User: The target is an HTH arsR-type domain-containing protein.

Target sequence: MDYIALEQYLKGIGDQNRLRILTYLMHESLCVCELTELLDMTQPAISQHMRKLKTADIVSEEKRGRWTIWSLNVRHPQYPVLIHLLSLLPAPARTVEDLIIEGKKVMCEE

Starting minibinder sequence: HPKSFDDLSEEEKKILKEKLKELEELKEESKDDPEAYDFMYQSVALFQYAVDSGNLERALRLFPQFTKGYKKLIAEQ

Expert: All structures and outcomes here are computed predictions, not laboratory measurements.

User: What does L46F/Q65V do to the binder?

Expert: The variant ranks higher than the start and becomes the best design so far. On binder helix 2, F46 meets target P80, V81 and H84, as the leucine does. On helix 3, V65 takes over the glutamine's place against target M26 and I83. A broader ring and a nonpolar side chain may suit this largely hydrophobic surface, but this variant cannot separate their effects.

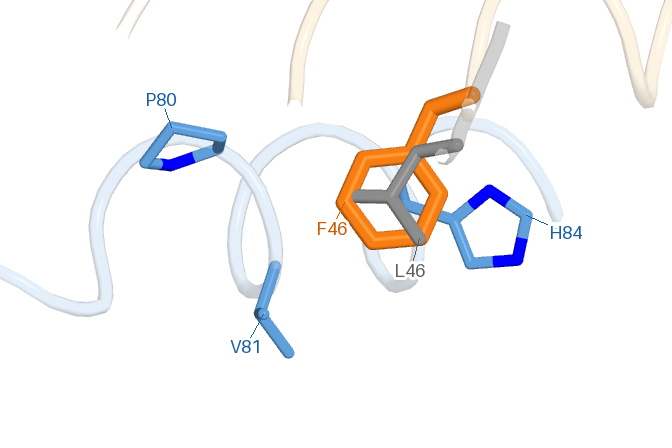
L46F beside target P80, V81 and H84, with the old side chain gray, the new one orange and target residues blue. These views use one predicted model apiece and draw its polar contacts as dashes; a bond that most other predictions lack is treated as absent in the text.

User: With those swaps kept, what about E76Y?

Expert: Predicted binding is greatly reduced. Binder E76, at the end of helix 3, only grazes target V74 and R75, yet with tyrosine there the binder cannot be placed reliably. Such faint contacts do not explain so large a loss.

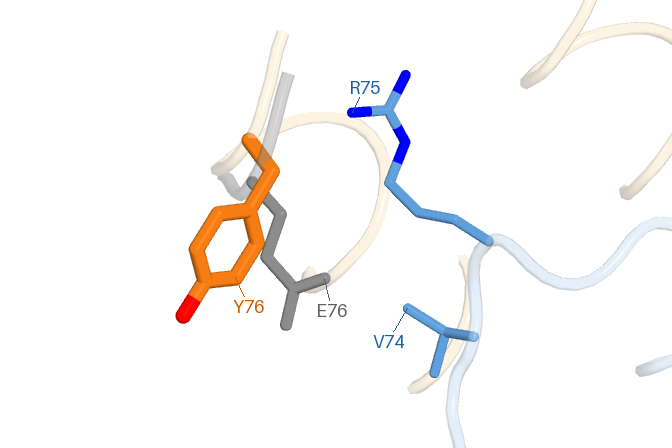
E76Y, laid onto the earlier design's pose, near target V74 and R75.

User: How does F39M fare?

Expert: The modelled interface improves greatly, making this the best design so far. On helix 2, F39 rests against target Y79, whereas methionine reaches both Y79 and V74. Its flexible chain probably fits this spot better than a rigid ring. Elsewhere, binder L73 gains contact with target R75, while binder R58 loses its hydrogen bonds to target H84 and S87 and its contact with L88.

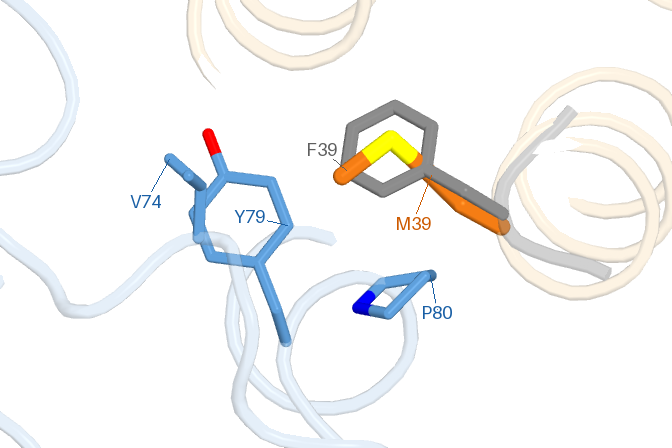
F39M with target V74, Y79 and P80.

User: And adding D38H?

Expert: Predicted binding is essentially unchanged, and the swap is not kept. The aspartate just brushes target P77, while histidine hydrogen-bonds to its backbone. The new bond may do little more than replace one with water.

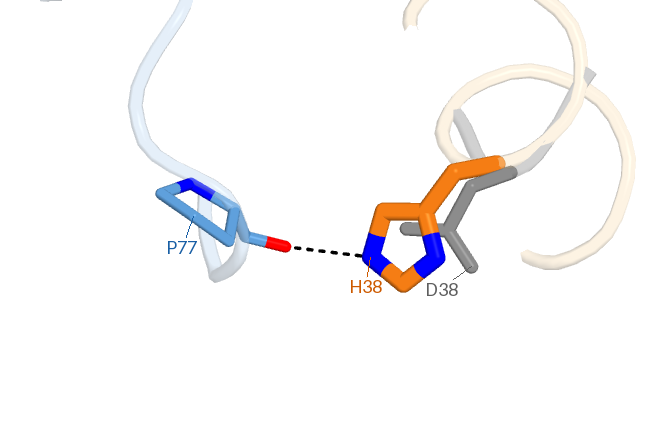
D38H next to target P77.

User: What happens with L62H/E76Y?

Expert: This variant ranks far lower than the best design so far. Binder L62 normally lies against target S87, with E76 skimming V74 and R75, but no dependable binding arrangement emerges after the swaps. E76Y has that effect alone, so the histidine's share is unknown.

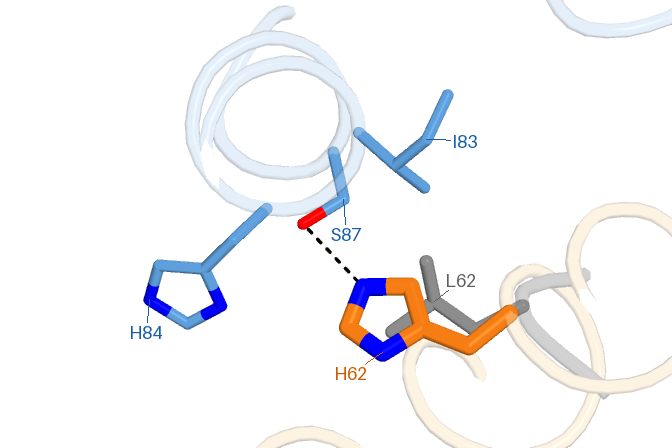
L62H among target I83, H84 and S87.

User: What about F66Y/E76Q?

Expert: It ranks about the same, so neither swap is carried forward. Binder F66 touches target I83; tyrosine keeps that contact, adds P80 and hydrogen-bonds to the P80 backbone. Q76 stays at the fringe of target V74 and R75, like the glutamate. The added contacts bring no clear net gain in this pairing.

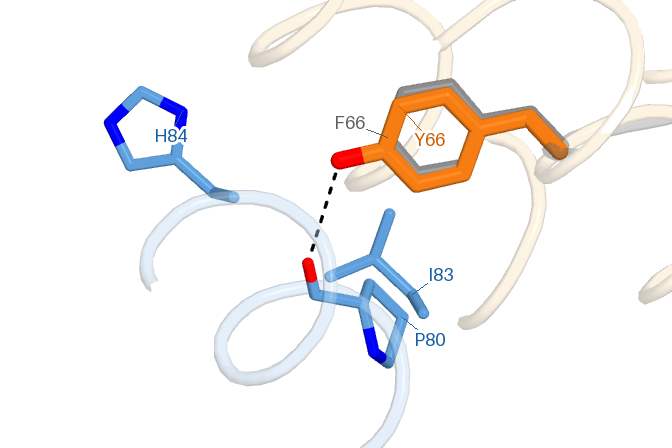
F66Y with target P80, I83 and H84.

User: What if F46L restores the original leucine?

Expert: That is predicted to destabilize the complex severely. Leucine still meets target P80 and H84 but here misses V81. Binder R58 rearranges, hydrogen-bonding to target H84 and S87 and touching L88, without making up the loss. This single swap isolates the value of F46, whose ring plausibly covers the target helix more fully.

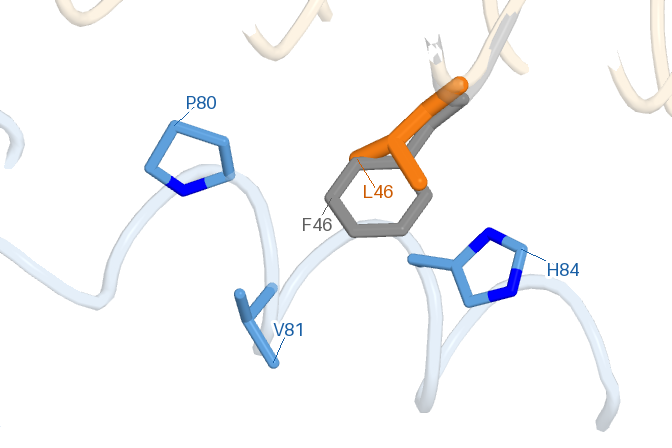
F46L against target P80, V81 and H84.

User: How does R58T/L73F compare?

Expert: The modelled interface deteriorates sharply. The short threonine gives up the arginine's contact with target S87 and finds no lasting partner. F73 keeps the leucine's contact with target R75, adding V74 and a backbone hydrogen bond to R75. However, binder M39 loses target V74, and F46 exchanges target P80 and V81 for S87. That disturbed hydrophobic packing may be the cost, and either swap could cause it.

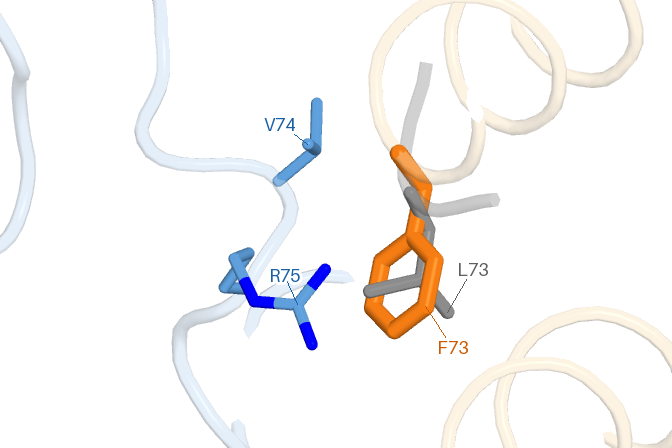
L73F beside target V74 and R75.

User: What comes of M39F/R58Q?

Expert: The pair is expected to reduce affinity. Phenylalanine retains target Y79 but loses the methionine's contact with V74, while Q58 hydrogen-bonds to target S87, which the arginine simply touches. Binder R61 gains contacts with target L89 and A91, and F66 with target P80, to no net benefit. The result fits the earlier preference for M39, though R58Q may also matter.

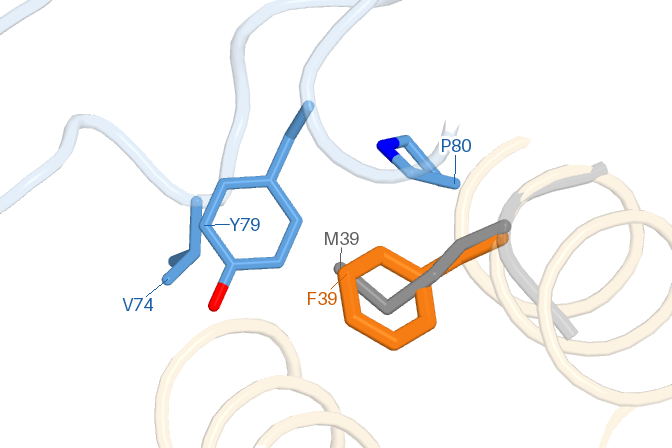
M39F with target V74, Y79 and P80.

User: And K72S/E76M?

Expert: It ranks much lower. Binder K72 hydrogen-bonds to target S71 and lies along V74; serine keeps only the V74 contact. M76 settles against target R75, which the glutamate hardly reaches, and binder Q42 and R58 gain hydrogen bonds. Losing the lysine's reach may outweigh those additions, although neither swap is isolated.

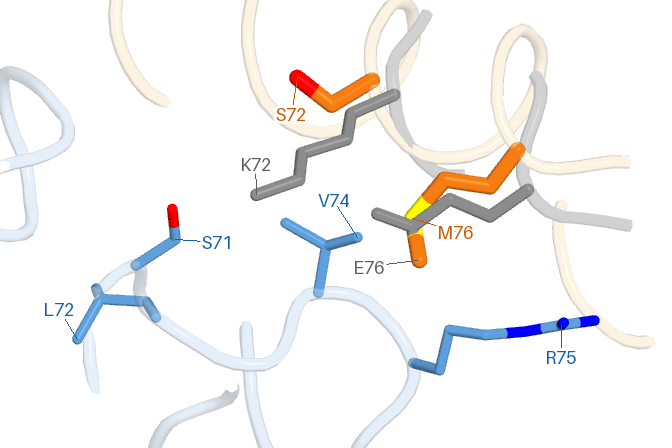
K72S/E76M near target S71, L72, V74 and R75.

User: What does F46V do?

Expert: Predicted binding is reduced. The small, branched valine touches target H84 but loses the ring's contacts with P80 and V81. Both aliphatic replacements thus fall short of phenylalanine, suggesting that this patch suits a broad aromatic face. The contacts do not explain why valine costs less than leucine.

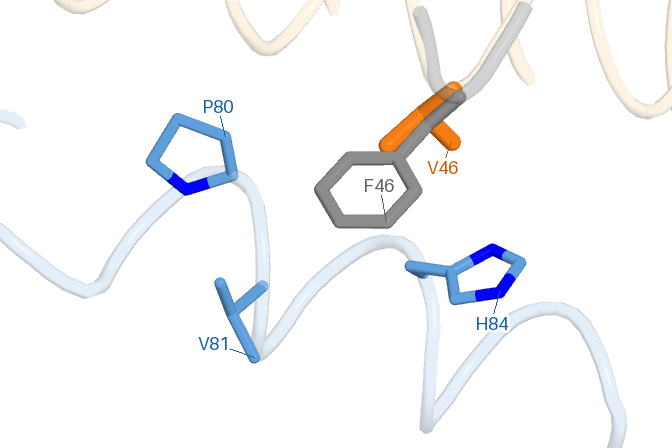
F46V facing target P80, V81 and H84.

User: How about R61L/F66Y?

Expert: This pair is predicted to stabilize the complex and becomes the best design so far. Binder R61 hydrogen-bonds to the backbone of target S87, whereas leucine leans on target H27. Y66 keeps the phenylalanine's contact with target I83, adds P80 and hydrogen-bonds to the backbone of P80 and H84. Binder Q42 also gains a bond to the target P77 backbone. Tyrosine offers both a ring and a polar tip, but since F66Y/E76Q is neutral, the gain may depend on L61 or on the combination.

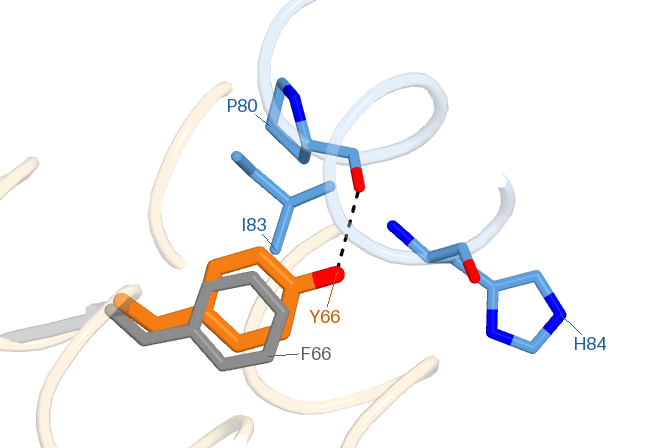
F66Y alongside target P80, I83 and H84.

User: From there, what does Q42L/L73W give?

Expert: A much lower-ranking variant. Leucine stays against target P80 but lacks the amide that lets Q42 bond to the P77 backbone. Tryptophan keeps the contacts of L73 with target V74 and R75 and adds a backbone hydrogen bond to R75. Meanwhile, binder M39 shifts from target V74 to P80, and L62 loses target I83. The missing bond, crowding by the large ring, or both could be responsible.

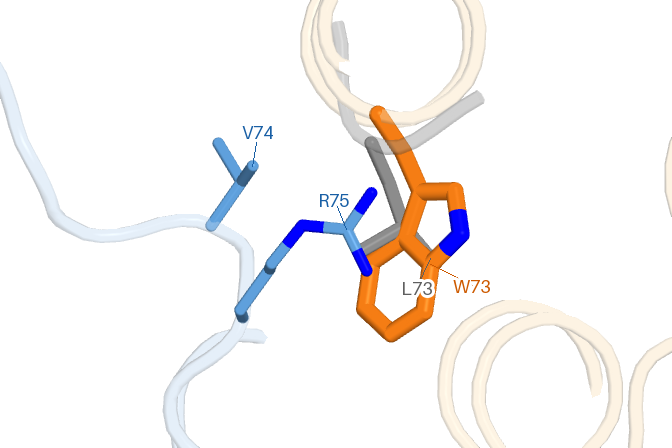
L73W next to target V74 and R75.

User: What is the outcome of F46D/R58L?

Expert: It is expected to reduce affinity drastically. In the best design so far, F46 covers target P80, V81 and H84, and R58 touches target S87; the variant has no trustworthy placement. Burying a charge on that mostly nonpolar patch is a likely problem, but R58L may contribute.

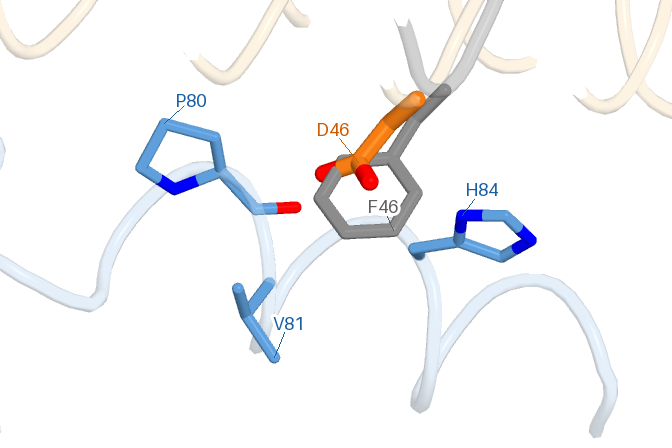
F46D with target P80, V81 and H84.

User: And E35D/Y66D?

Expert: Predicted binding is steeply reduced. Binder E35 normally forms a salt bridge with target R75, while Y66 engages target P80, I83 and H84. With the aspartates, the binder's position is too uncertain to assign contacts. A shorter acid might strain the salt bridge, and D66 puts a charge where a ring sat, but their effects cannot be separated.

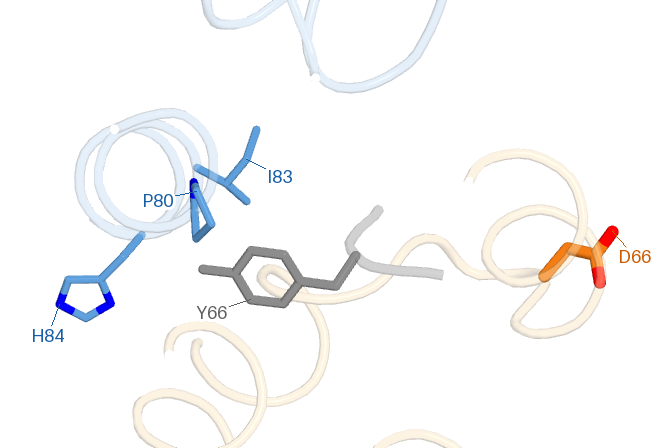
Y66D, laid onto the earlier design's pose, near target P80, I83 and H84.

User: What about K72Y alone?

Expert: The modelled interface deteriorates badly. Tyrosine preserves the contact with target V74 but drops the hydrogen bond to S71. Binder M39 and L73 both lose target V74, and Q42 loses its bond to target P77. A new salt bridge from E76 to target R75 and a contact from L61 to target M26 do not compensate. Serine also loses the S71 bond, so the lysine's slender chain and terminal amine seem well suited here.

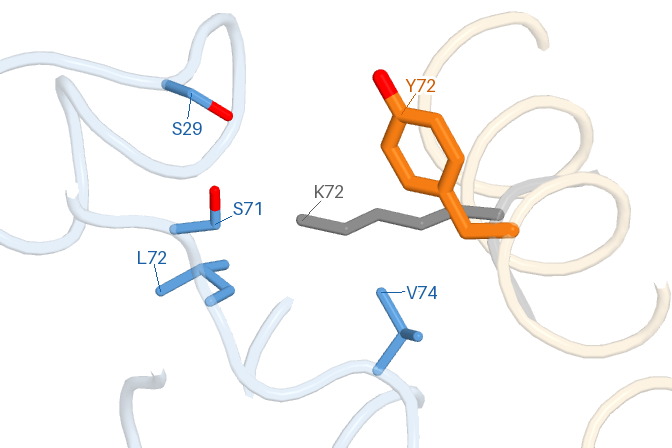
K72Y among target S29, S71, L72 and V74.

User: How does L61Y/K68S turn out?

Expert: It is predicted to destabilize the complex strongly. Where leucine touches only target H27, tyrosine hydrogen-bonds to it and also reaches M26, S87 and A91. Serine, however, loses the bond from K68 to the target H27 backbone and makes no persistent contact. Binder Y49 loses target H84, and R58 switches to hydrogen bonding with target H84 and S87. The lost lysine bond may matter, or the tyrosine may fit poorly despite its extra contacts.

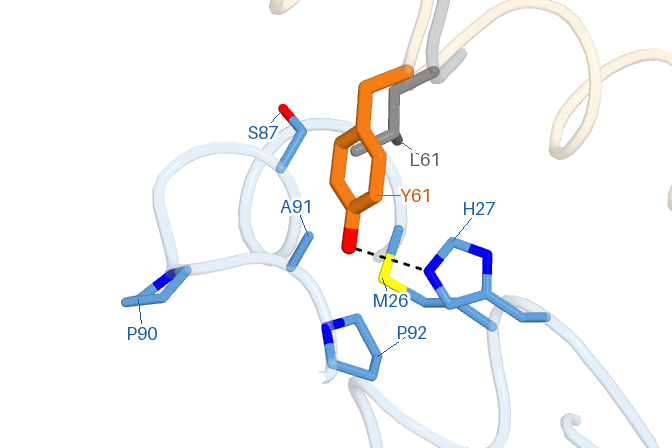
L61Y with target M26, H27, S87 and A91.

User: What does Q42F/L62Q do?

Expert: The variant ranks lower. Phenylalanine keeps target P80 but forfeits the glutamine's bond to the P77 backbone. Q62 trades the leucine's nonpolar contacts with target I83 and S87 for a hydrogen bond to S87. Binder R58 picks up target L88, and L61 picks up target M26 and S87. Each swap plausibly mismatches its site, one removing a useful polar group and the other adding one beside a hydrophobic residue.

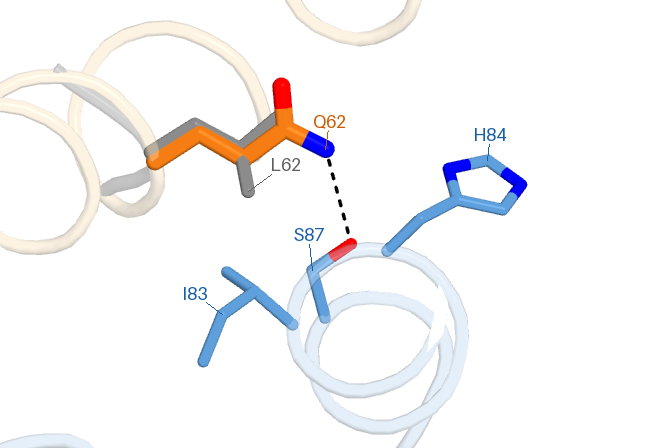
L62Q beside target I83, H84 and S87.

User: Which design is best overall?

Expert: The one carrying F39M/L46F/R61L/Q65V/F66Y. It ranks far higher than the start, and its interface is predicted with confidence.

Final sequence: HPKSFDDLSEEEKKILKEKLKELEELKEESKDDPEAYDMMYQSVAFFQYAVDSGNLERALLLFPVYTKGYKKLIAEQ

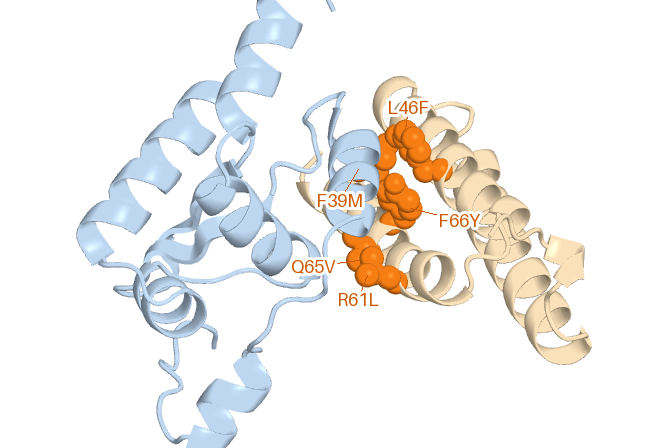
The whole final complex, with the target pale blue, the binder pale orange and side chains that differ from the start as orange spheres.

User: What does this target want from a binder?

Expert: The predictions favor a hydrophobic core across binder helices 2 and 3. Single swaps support an aromatic F46 over target P80, V81 and H84, a flexible M39 between target V74 and Y79, and a long K72 reaching target S71. Support from paired swaps is less direct: nonpolar L61, L62 and V65 against target M26, H27, I83 and S87, and Y66 combining ring contact with bonds to the target backbone.

Around that core, the favored design keeps polar links from E35 to target R75, Q42 to target P77 and K68 to target H27, with Y49 on target H84, R58 on target S87 and L73 on target V74 and R75.

The predictions disfavor smaller side chains at binder position 46 and tyrosine at 72 or 76. Aspartate at 46 or 66 and large rings at 73 are also suspect, though seen only in pairs. Extra contacts alone do not ensure better predicted binding, especially when existing packing or hydrogen bonds are lost in exchange.